The starting design is a nanobody (VHH) that sits against the strands and C-terminal tail of a bacterial excinuclease ABC C subunit-like protein, making contact mainly through CDR1. Every structure and every effect on binding described here is predicted by computation, and none is measured.

Target sequence: MSRSYDVYILASRYRGTLYVGVTNDLPRRIAEHKAGAADGFTKKYNIKILVHVEEYSSILEARTREHVLKRWRRDWKIALIEKLNPDWRDLSNDL

Starting nanobody: EVQLVESGGGLVQPGGSLRLSCAASGFLLGYRIMSWVRQAPGKGLEWIGRIGTLGTTNYNPSLESLVTISRDNSKNTLYLQMNSLRAEDTATYYCARGGASDDGTEIEADYWGQGTTVTVSS

Backbone model:
């Protein structure tokens, strides 16, 4: 239902290149990234593994969080990912 | 297949405490907003509270002092700790995937467990 917004992190591989995004339809958006149809950067660097997700009920909270994460240091993002997903598993089928 | 299975309900004396569990399968609950909801006999649904992906909790203000929501991501399990139980806390308690509106009057959940019954009686 309803108003669900996800802030997500994609990776190219274990501790690889990271991409931060936000969407109101995570399954569709991830499928677009995996098909190379979503973003030139993620296509170019093969960034397709969903390694972190944060669900929000407010678009304002989600956009604010996305902005914050995009400015975080890489090692802070890695620590965030590994708190719940230490093996960097692709979460696409677990949500 | 998504499943939520509550357990830990039963008969408890007034003033007592109880911890309910909700085992999730088919998804990783640590990445989802999860709620507890209850329904007293003959009454409507009452949202108890939620826990978000980062572990931030929000509670129905009327219950906030009596309840604590937590989870164990390694067991894919959500918990509800209830203290100082009263007869009016007699209800079926549900685990739900989702949240509620800002004032707690609308519950926005896509999957529900079958519930576990708590009876508070002498």
């Amino acid at each position: 239902m309803s108003r669900s917004y996800d802030v997500y992190i994609l990776a190219s591989r274990y501790r690889g290149t990271l991409y931060v995004g936000v969407t109101n339809d995570l399954p569709r958006r991830i499928a677009e990234h995996k098909a190379g149809a979503a973003d030139g950067f993620t296509k170019k660097y093969n960034i397709k593994i969903l390694v972190h997700v944060e669900e929000y009920s407010s678009i304002l909270e989600a956009r604010t969080r996305e902005h914050v994460l995009k400015r975080w240091r890489r090692d802070w993002k890695i620590a965030l990912i590994e708190k719940l997903n230490p093996d960097w598993r692709d979460l696409s089928n677990d949500l | 297949e998504v499943q939520l299975v509550e357990s830990g309900g039963g008969l408890v004396q007034p003033g007592g405490s109880l911890r309910l569990s909700c085992a999730a399968s088919g998804f990783l609950l640590g990445y989802r907003i999860m709620s507890w909801v209850r329904q007293a006999p003959g009454k409507g649904l009452e949202w108890i509270g939620r826990i978000g992906t980062l572990g931030t909790t929000n509670y129905n203000p009327s219950l906030e002092s009596l309840v604590t929501i937590s989870r164990d991501n390694s067991k894919n399990t959500l918990y509800l700790q209830m203290n100082s139980l009263r007869a009016e806390d007699t209800a079926t308690y549900y685990c739900a995937r989702g949240g509620a509106s800002d004032d707690g009057t609308e519950i926005e959940a896509d999957y529900w467990g079958q519930g576990t019954t708590v009876t508070v009686s002498s």

Numbering runs sequentially along each chain, without an antibody scheme. In CDR1, Phe27 rests on the target's Leu95, and Leu28 lies against the target's Asp94, their backbones hydrogen-bonded. The binder's Tyr31 fits into a hydrophobic patch of target residues Val53, Leu84, Leu91 and Leu95. Its neighbor Arg32 forms a salt bridge with target Glu55 and leans on Leu95, while binder Ile33 covers target Glu55 and Tyr56 and makes a backbone hydrogen bond to Glu55. In CDR2, Thr53 and Leu54 meet the target's Glu54, and Thr53 also hydrogen-bonds to the Glu55 backbone. Glu108 of CDR3 reaches the target's Ser2.

Each mutant is made from, and compared with, the best design so far, called the parent.

L28D is expected to reduce affinity greatly, and the parent stays. The binder's Leu28 lies on the target's Asp94, so the swap would put one carboxylate beside another. Repulsion and lost packing are plausible causes, but the mutant cannot be placed reliably on the target, so its contacts are unknown.

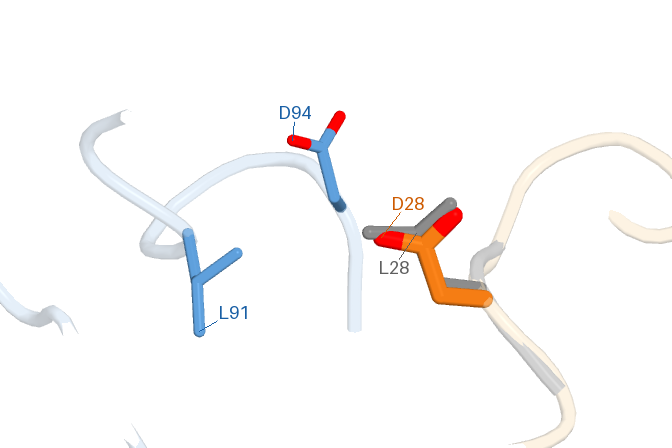
L28D laid onto the parent's pose near target Leu91 and Asp94, with the old side chain gray, the new one orange and target residues blue. Each close-up shows one of several predicted models, with close polar atoms joined by dashes; the text follows the consensus of the predictions, so the two can differ.

R97K comes out far ahead in the prediction and becomes the parent. At the base of CDR3, Arg97 only grazes the target's Leu95, whereas lysine hydrogen-bonds to that residue's backbone. Contacts also appear elsewhere: the binder's Arg32 gains a salt bridge with target Asp6 and settles against Glu55, and the binder's Arg50 hydrogen-bonds to target Ser57. The more compact cation may suit the space beside the target's tail, letting the wider interface seat better.

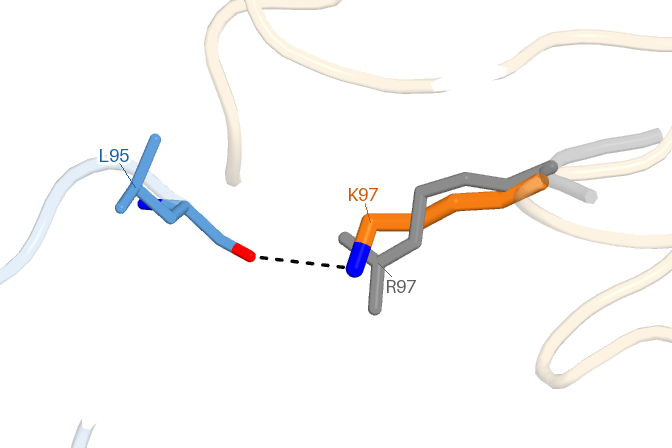
R97K beside the target's Leu95.

A100L+D102E+E108L is expected to enhance affinity, and these CDR3 swaps are all carried forward. Leu100 brushes the target's Ser57, where alanine has no lasting contact. The binder's Asp102 hydrogen-bonds to Ser57 but sits near the like charge of target Glu61, while Glu102 instead rests on and hydrogen-bonds to target Ser58. At binder position 108, a hydrogen bond to the target's Ser2 backbone gives way to leucine packing against Arg3, whose long side chain offers nonpolar surface. The gain cannot be assigned to any one swap.

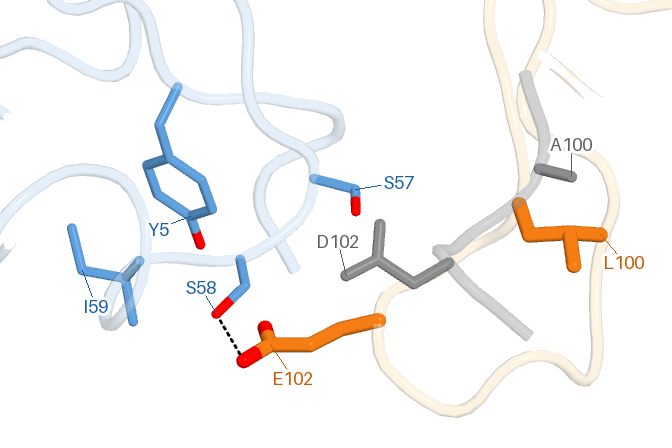
D102E and A100L near target Ser57, Ser58 and Ile59, with the old binder laid onto the new pose.

With G30S+I33P, the design falls far behind in the prediction, and neither swap is kept. In the parent's CDR1, Gly30 skims target Leu84, and Ile33 lies over target Glu55 and Tyr56 with a backbone hydrogen bond to Glu55. Proline has no amide hydrogen and restricts the backbone, so it could disrupt that arrangement. The mutant has no dependable pose, however, and the serine may share the blame.

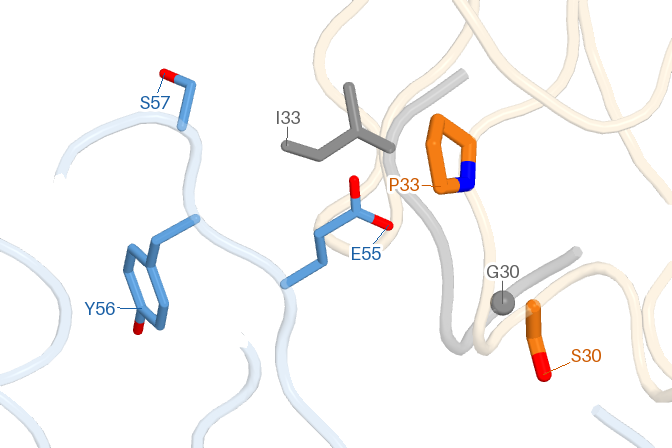
I33P and G30S, shown with target Glu55, Tyr56 and Ser57.

A large drop in affinity is expected from K97Y+E102D, so the parent stands. The binder's Tyr97 still hydrogen-bonds to the target's Leu95 backbone, but a bulky neutral ring replaces a flexible cation. Binder Asp102 moves from target Ser58 back to Ser57, again close to the negative Glu61. Either change could contribute, and keeping the bond to Leu95 is evidently not enough.

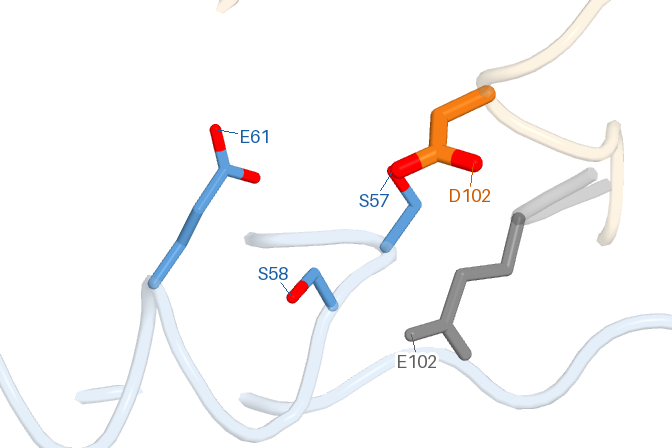
E102D near target Ser57, Ser58 and Glu61, with the old binder laid onto the new pose.

G30W+T53Y+L54H comes out far behind in the prediction and is set aside. The binder's Trp30 makes fuller contact with target Leu84 than glycine does. In CDR2, Tyr53 spreads across the target's His52, Glu54 and Leu84 but loses threonine's hydrogen bond to the Glu55 backbone, and His54 trades packing on target Glu54 for a hydrogen bond to Tyr56. The new contacts bring no net benefit, perhaps because so many rings crowd this part of the interface.

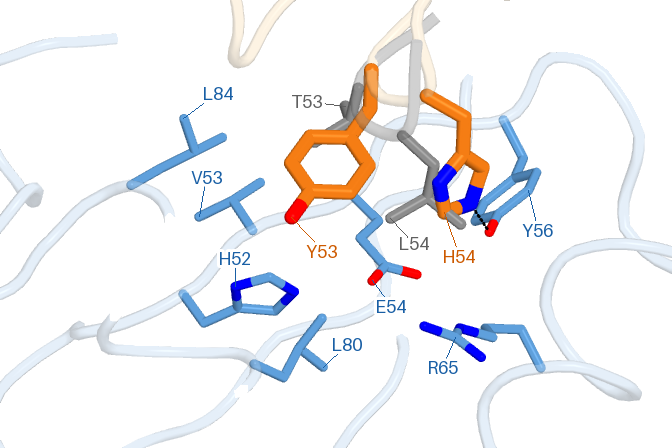
T53Y and L54H among target His52, Glu54, Tyr56 and Leu84.

Y31F+I33V leaves predicted affinity about level, and the parent is retained. The binder's Phe31 meets the same target residues as tyrosine (Val53, Leu84, Leu91 and Leu95), suggesting that the ring matters more than the hydroxyl on this greasy patch. Binder Val33 keeps its backbone hydrogen bond and packing with target Glu55 but no longer reaches Tyr56. The bond from binder Arg50 to target Ser57 also disappears, with no evident net cost.

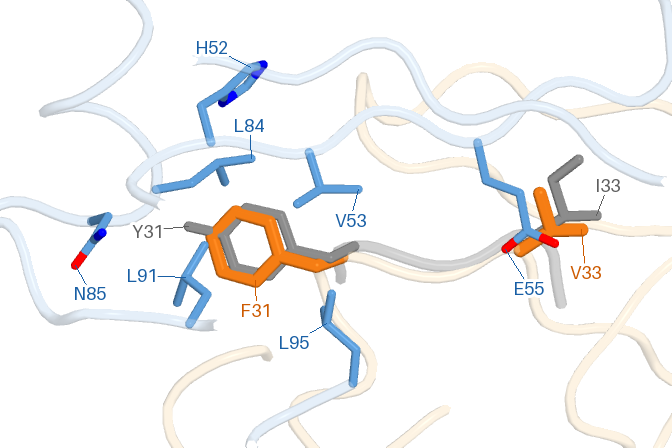
Y31F and I33V with target Val53, Glu55, Leu84, Leu91 and Leu95.

G30P comes out roughly even in the prediction and is not adopted. The proline ring in CDR1 rests on the target's Leu84, which glycine hardly reaches. The nonpolar pairing is chemically reasonable, but alone it makes no clear difference.

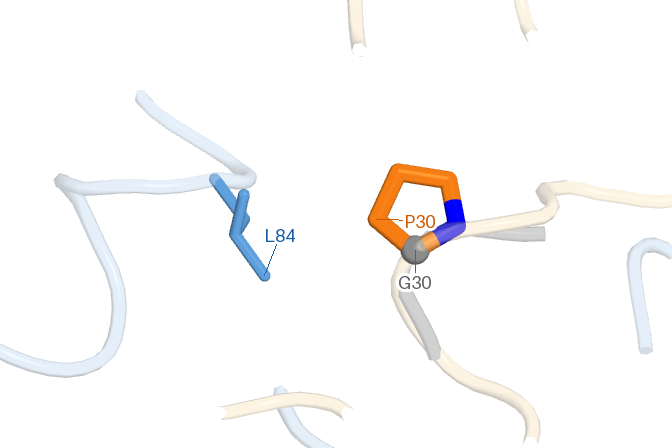
G30P beside the target's Leu84.

T53I+A109E+D110E is expected to reduce affinity sharply and is dropped. The binder's Ile53 lies against target Glu54 and Tyr56 but has no hydroxyl to bond to the Glu55 backbone, and neighboring Leu54 of the binder loses its contact with Glu54. In CDR3, Ala109 and Asp110 lightly touch the target's Arg3, while neither glutamate holds a contact, despite the complementary charge. The damage could come from either loop.

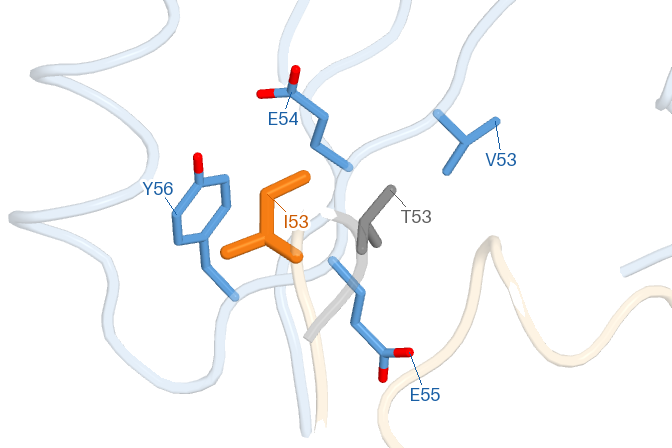
T53I alongside target Val53, Glu54, Glu55 and Tyr56.

For T105L, no appreciable change in affinity is expected, and the parent stays. Neither threonine nor leucine at this CDR3 position keeps in contact with the target, which fits the neutral result.

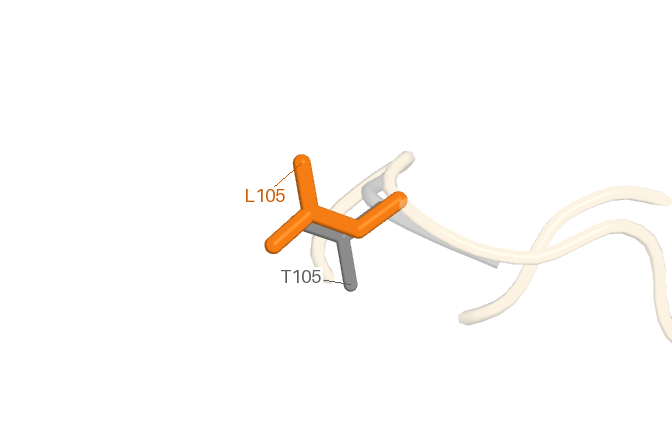
T105L, with no target residue near enough to be drawn.

R32K+D110Y lands far behind the parent in the prediction and is discarded. The binder's Arg32 bridges both Asp6 and Glu55 of the target. Lysine keeps only the Glu55 salt bridge, and its packing shifts from Glu55 to Leu95. Arginine's broad guanidinium group is probably better at spanning these acids, though binder Tyr110 also loses aspartate's glancing contact with target Arg3, and the effects are not separated.

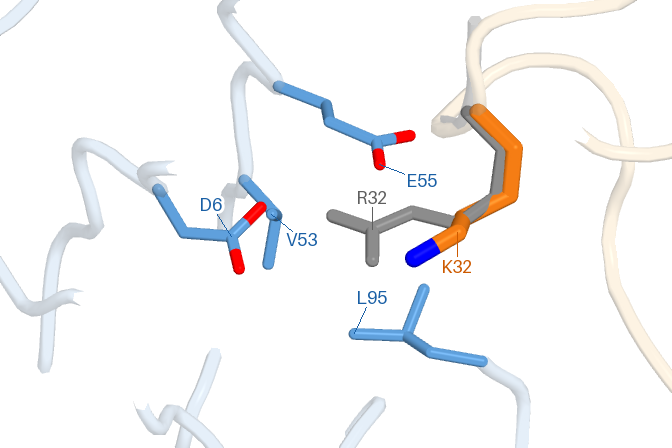
R32K with target Asp6, Val53, Glu55 and Leu95.

G30P+E106R comes out ahead in the prediction and becomes the parent. The binder's Pro30 again rests on target Leu84, and neither residue at CDR3 position 106 makes a stable target contact. Since G30P alone is neutral, the gain points to E106R, by itself or together with the proline. The contacts do not explain it, although a change in the loop's charge or shape might.

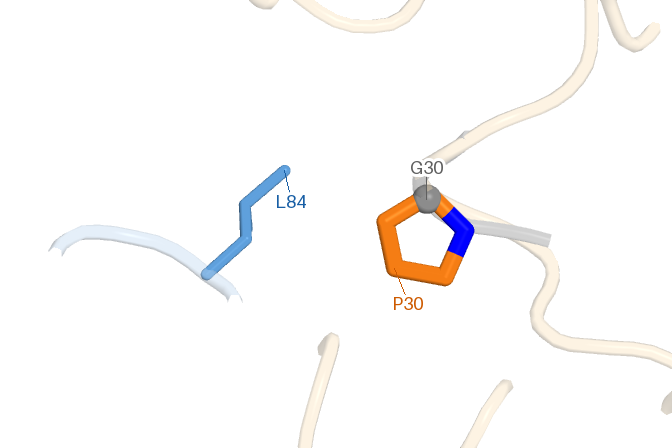
G30P next to the target's Leu84.

Affinity is expected to fall steeply with R32H+T53V+L108E, which is not kept. No reliable pose emerges, so only the parent's contacts offer clues. Histidine is shorter than the binder's Arg32 and mostly uncharged, a poor match for target Asp6 and Glu55. Valine removes the binder's Thr53 hydroxyl beside target Glu54, and glutamate replaces the leucine lying on target Arg3. Losing the salt bridges is a likely contributor.

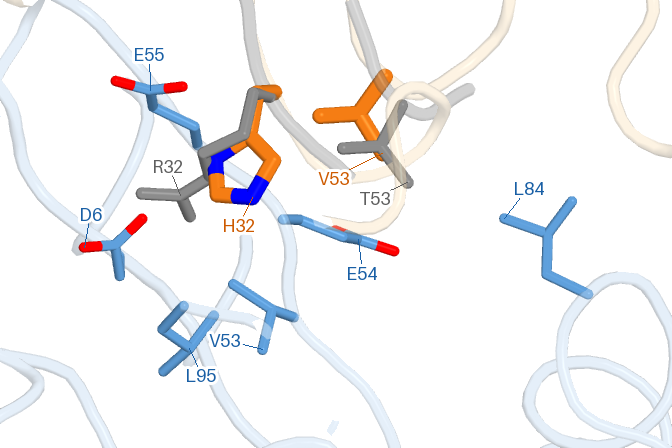
T53V and R32H near target Asp6, Glu54 and Glu55.

R32G+I33F+T53S comes out far behind in the prediction, leaving the parent in place. This mutant also lacks a trustworthy pose. Glycine removes the side chain that pairs with target Asp6 and Glu55, phenylalanine adds bulk over target Glu55 and Tyr56, and serine offers less surface to target Glu54. Any of these could unsettle the center of the interface.

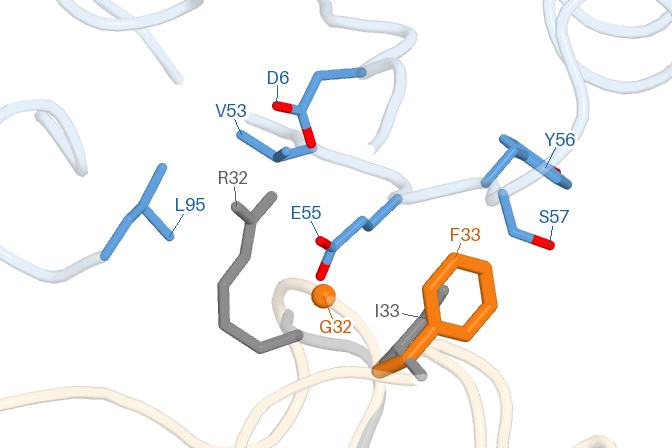
I33F and R32G laid onto the parent's pose, with target Asp6, Glu55 and Tyr56.

E102D is expected to leave affinity essentially unchanged, and the parent keeps its glutamate. That side chain lies against target Ser57 and Ser58 and hydrogen-bonds to Ser58, while aspartate retains only the packing on Ser58. The hydrogen bond therefore seems dispensable here. This also hints that K97Y is the costly half of K97Y+E102D, although that mutant has a different parent.

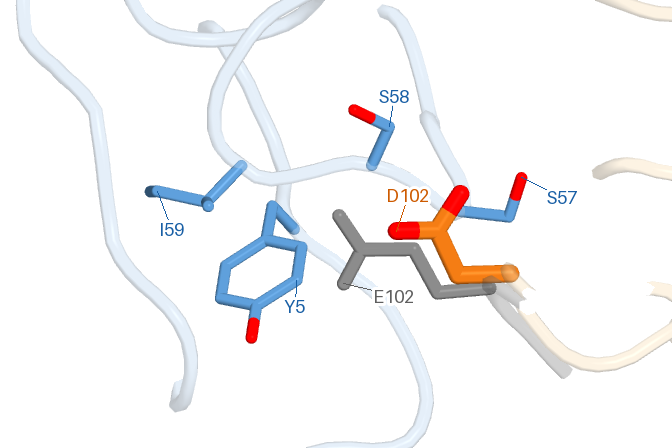
E102D beside target Tyr5, Ser57, Ser58 and Ile59.

K97R+E102D+R106E is expected to reduce affinity by a wide margin and is not carried forward. The binder's Arg97 loses lysine's hydrogen bond to the target's Leu95 backbone. Binder Phe27 also comes off Leu95, and binder Arg32 loses its salt bridge with target Asp6. In CDR3, Asp102 rests on target Ser58, and Glu106 gains a salt bridge with target Arg3 that fails to compensate. With E102D neutral alone, the reversals at 97 and 106 are the likely causes, in line with the earlier gains.

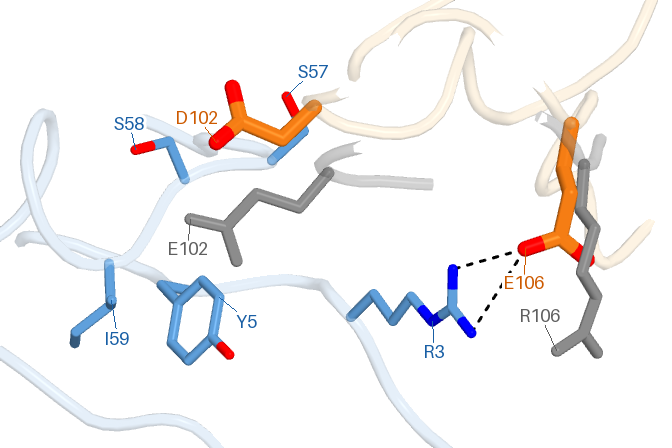
E102D and R106E with target Arg3, Tyr5, Ser57 and Ser58.

The best design overall is the starting nanobody with G30P+R97K+A100L+D102E+E106R+E108L, which comes out far ahead of the start in the prediction and has a confidently modelled interface.

Final nanobody: EVQLVESGGGLVQPGGSLRLSCAASGFLLPYRIMSWVRQAPGKGLEWIGRIGTLGTTNYNPSLESLVTISRDNSKNTLYLQMNSLRAEDTATYYCAKGGLSEDGTRILADYWGQGTTVTVSS

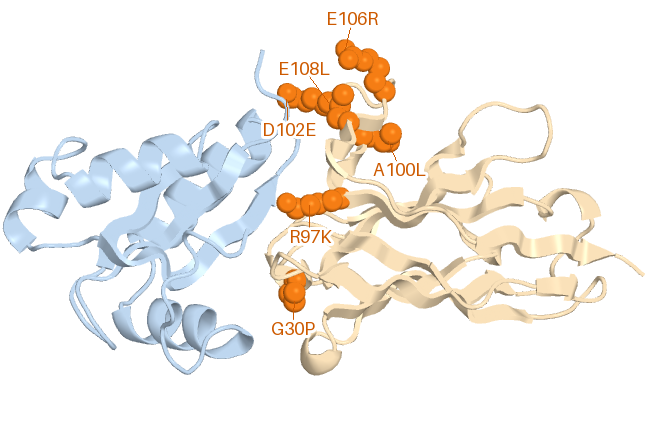
The whole final complex, with the target pale blue, the binder pale orange and side chains that differ from the start as orange spheres.

Against this target, the predictions favor a binder anchored by CDR1. They favor an aromatic ring at 31, tyrosine or phenylalanine, on the target's Val53, Leu84, Leu91 and Leu95, and arginine at 32 to span target Asp6 and Glu55. Position 33 suits isoleucine or valine, with its backbone bonded to Glu55. The target's tail is held by the binder's hydrophobic Phe27 and Leu28 and by lysine at 97, the clearest single gain. In CDR2, Thr53 and Leu54 rest on target Glu54, and every mutant that alters them falls behind, though always with other swaps present.

CDR3 beyond 97 appears more forgiving. Position 102 accepts either acid and 105 accepts threonine or leucine, while Leu100 and Leu108 are supported only as part of a group, and Arg106 alongside Pro30. The predictions argue against aspartate at binder position 28 and arginine at 97. On the less direct evidence of combined swaps, they also disfavor replacing Arg32, putting proline or phenylalanine at 33, and introducing bulky rings at 53 or 97.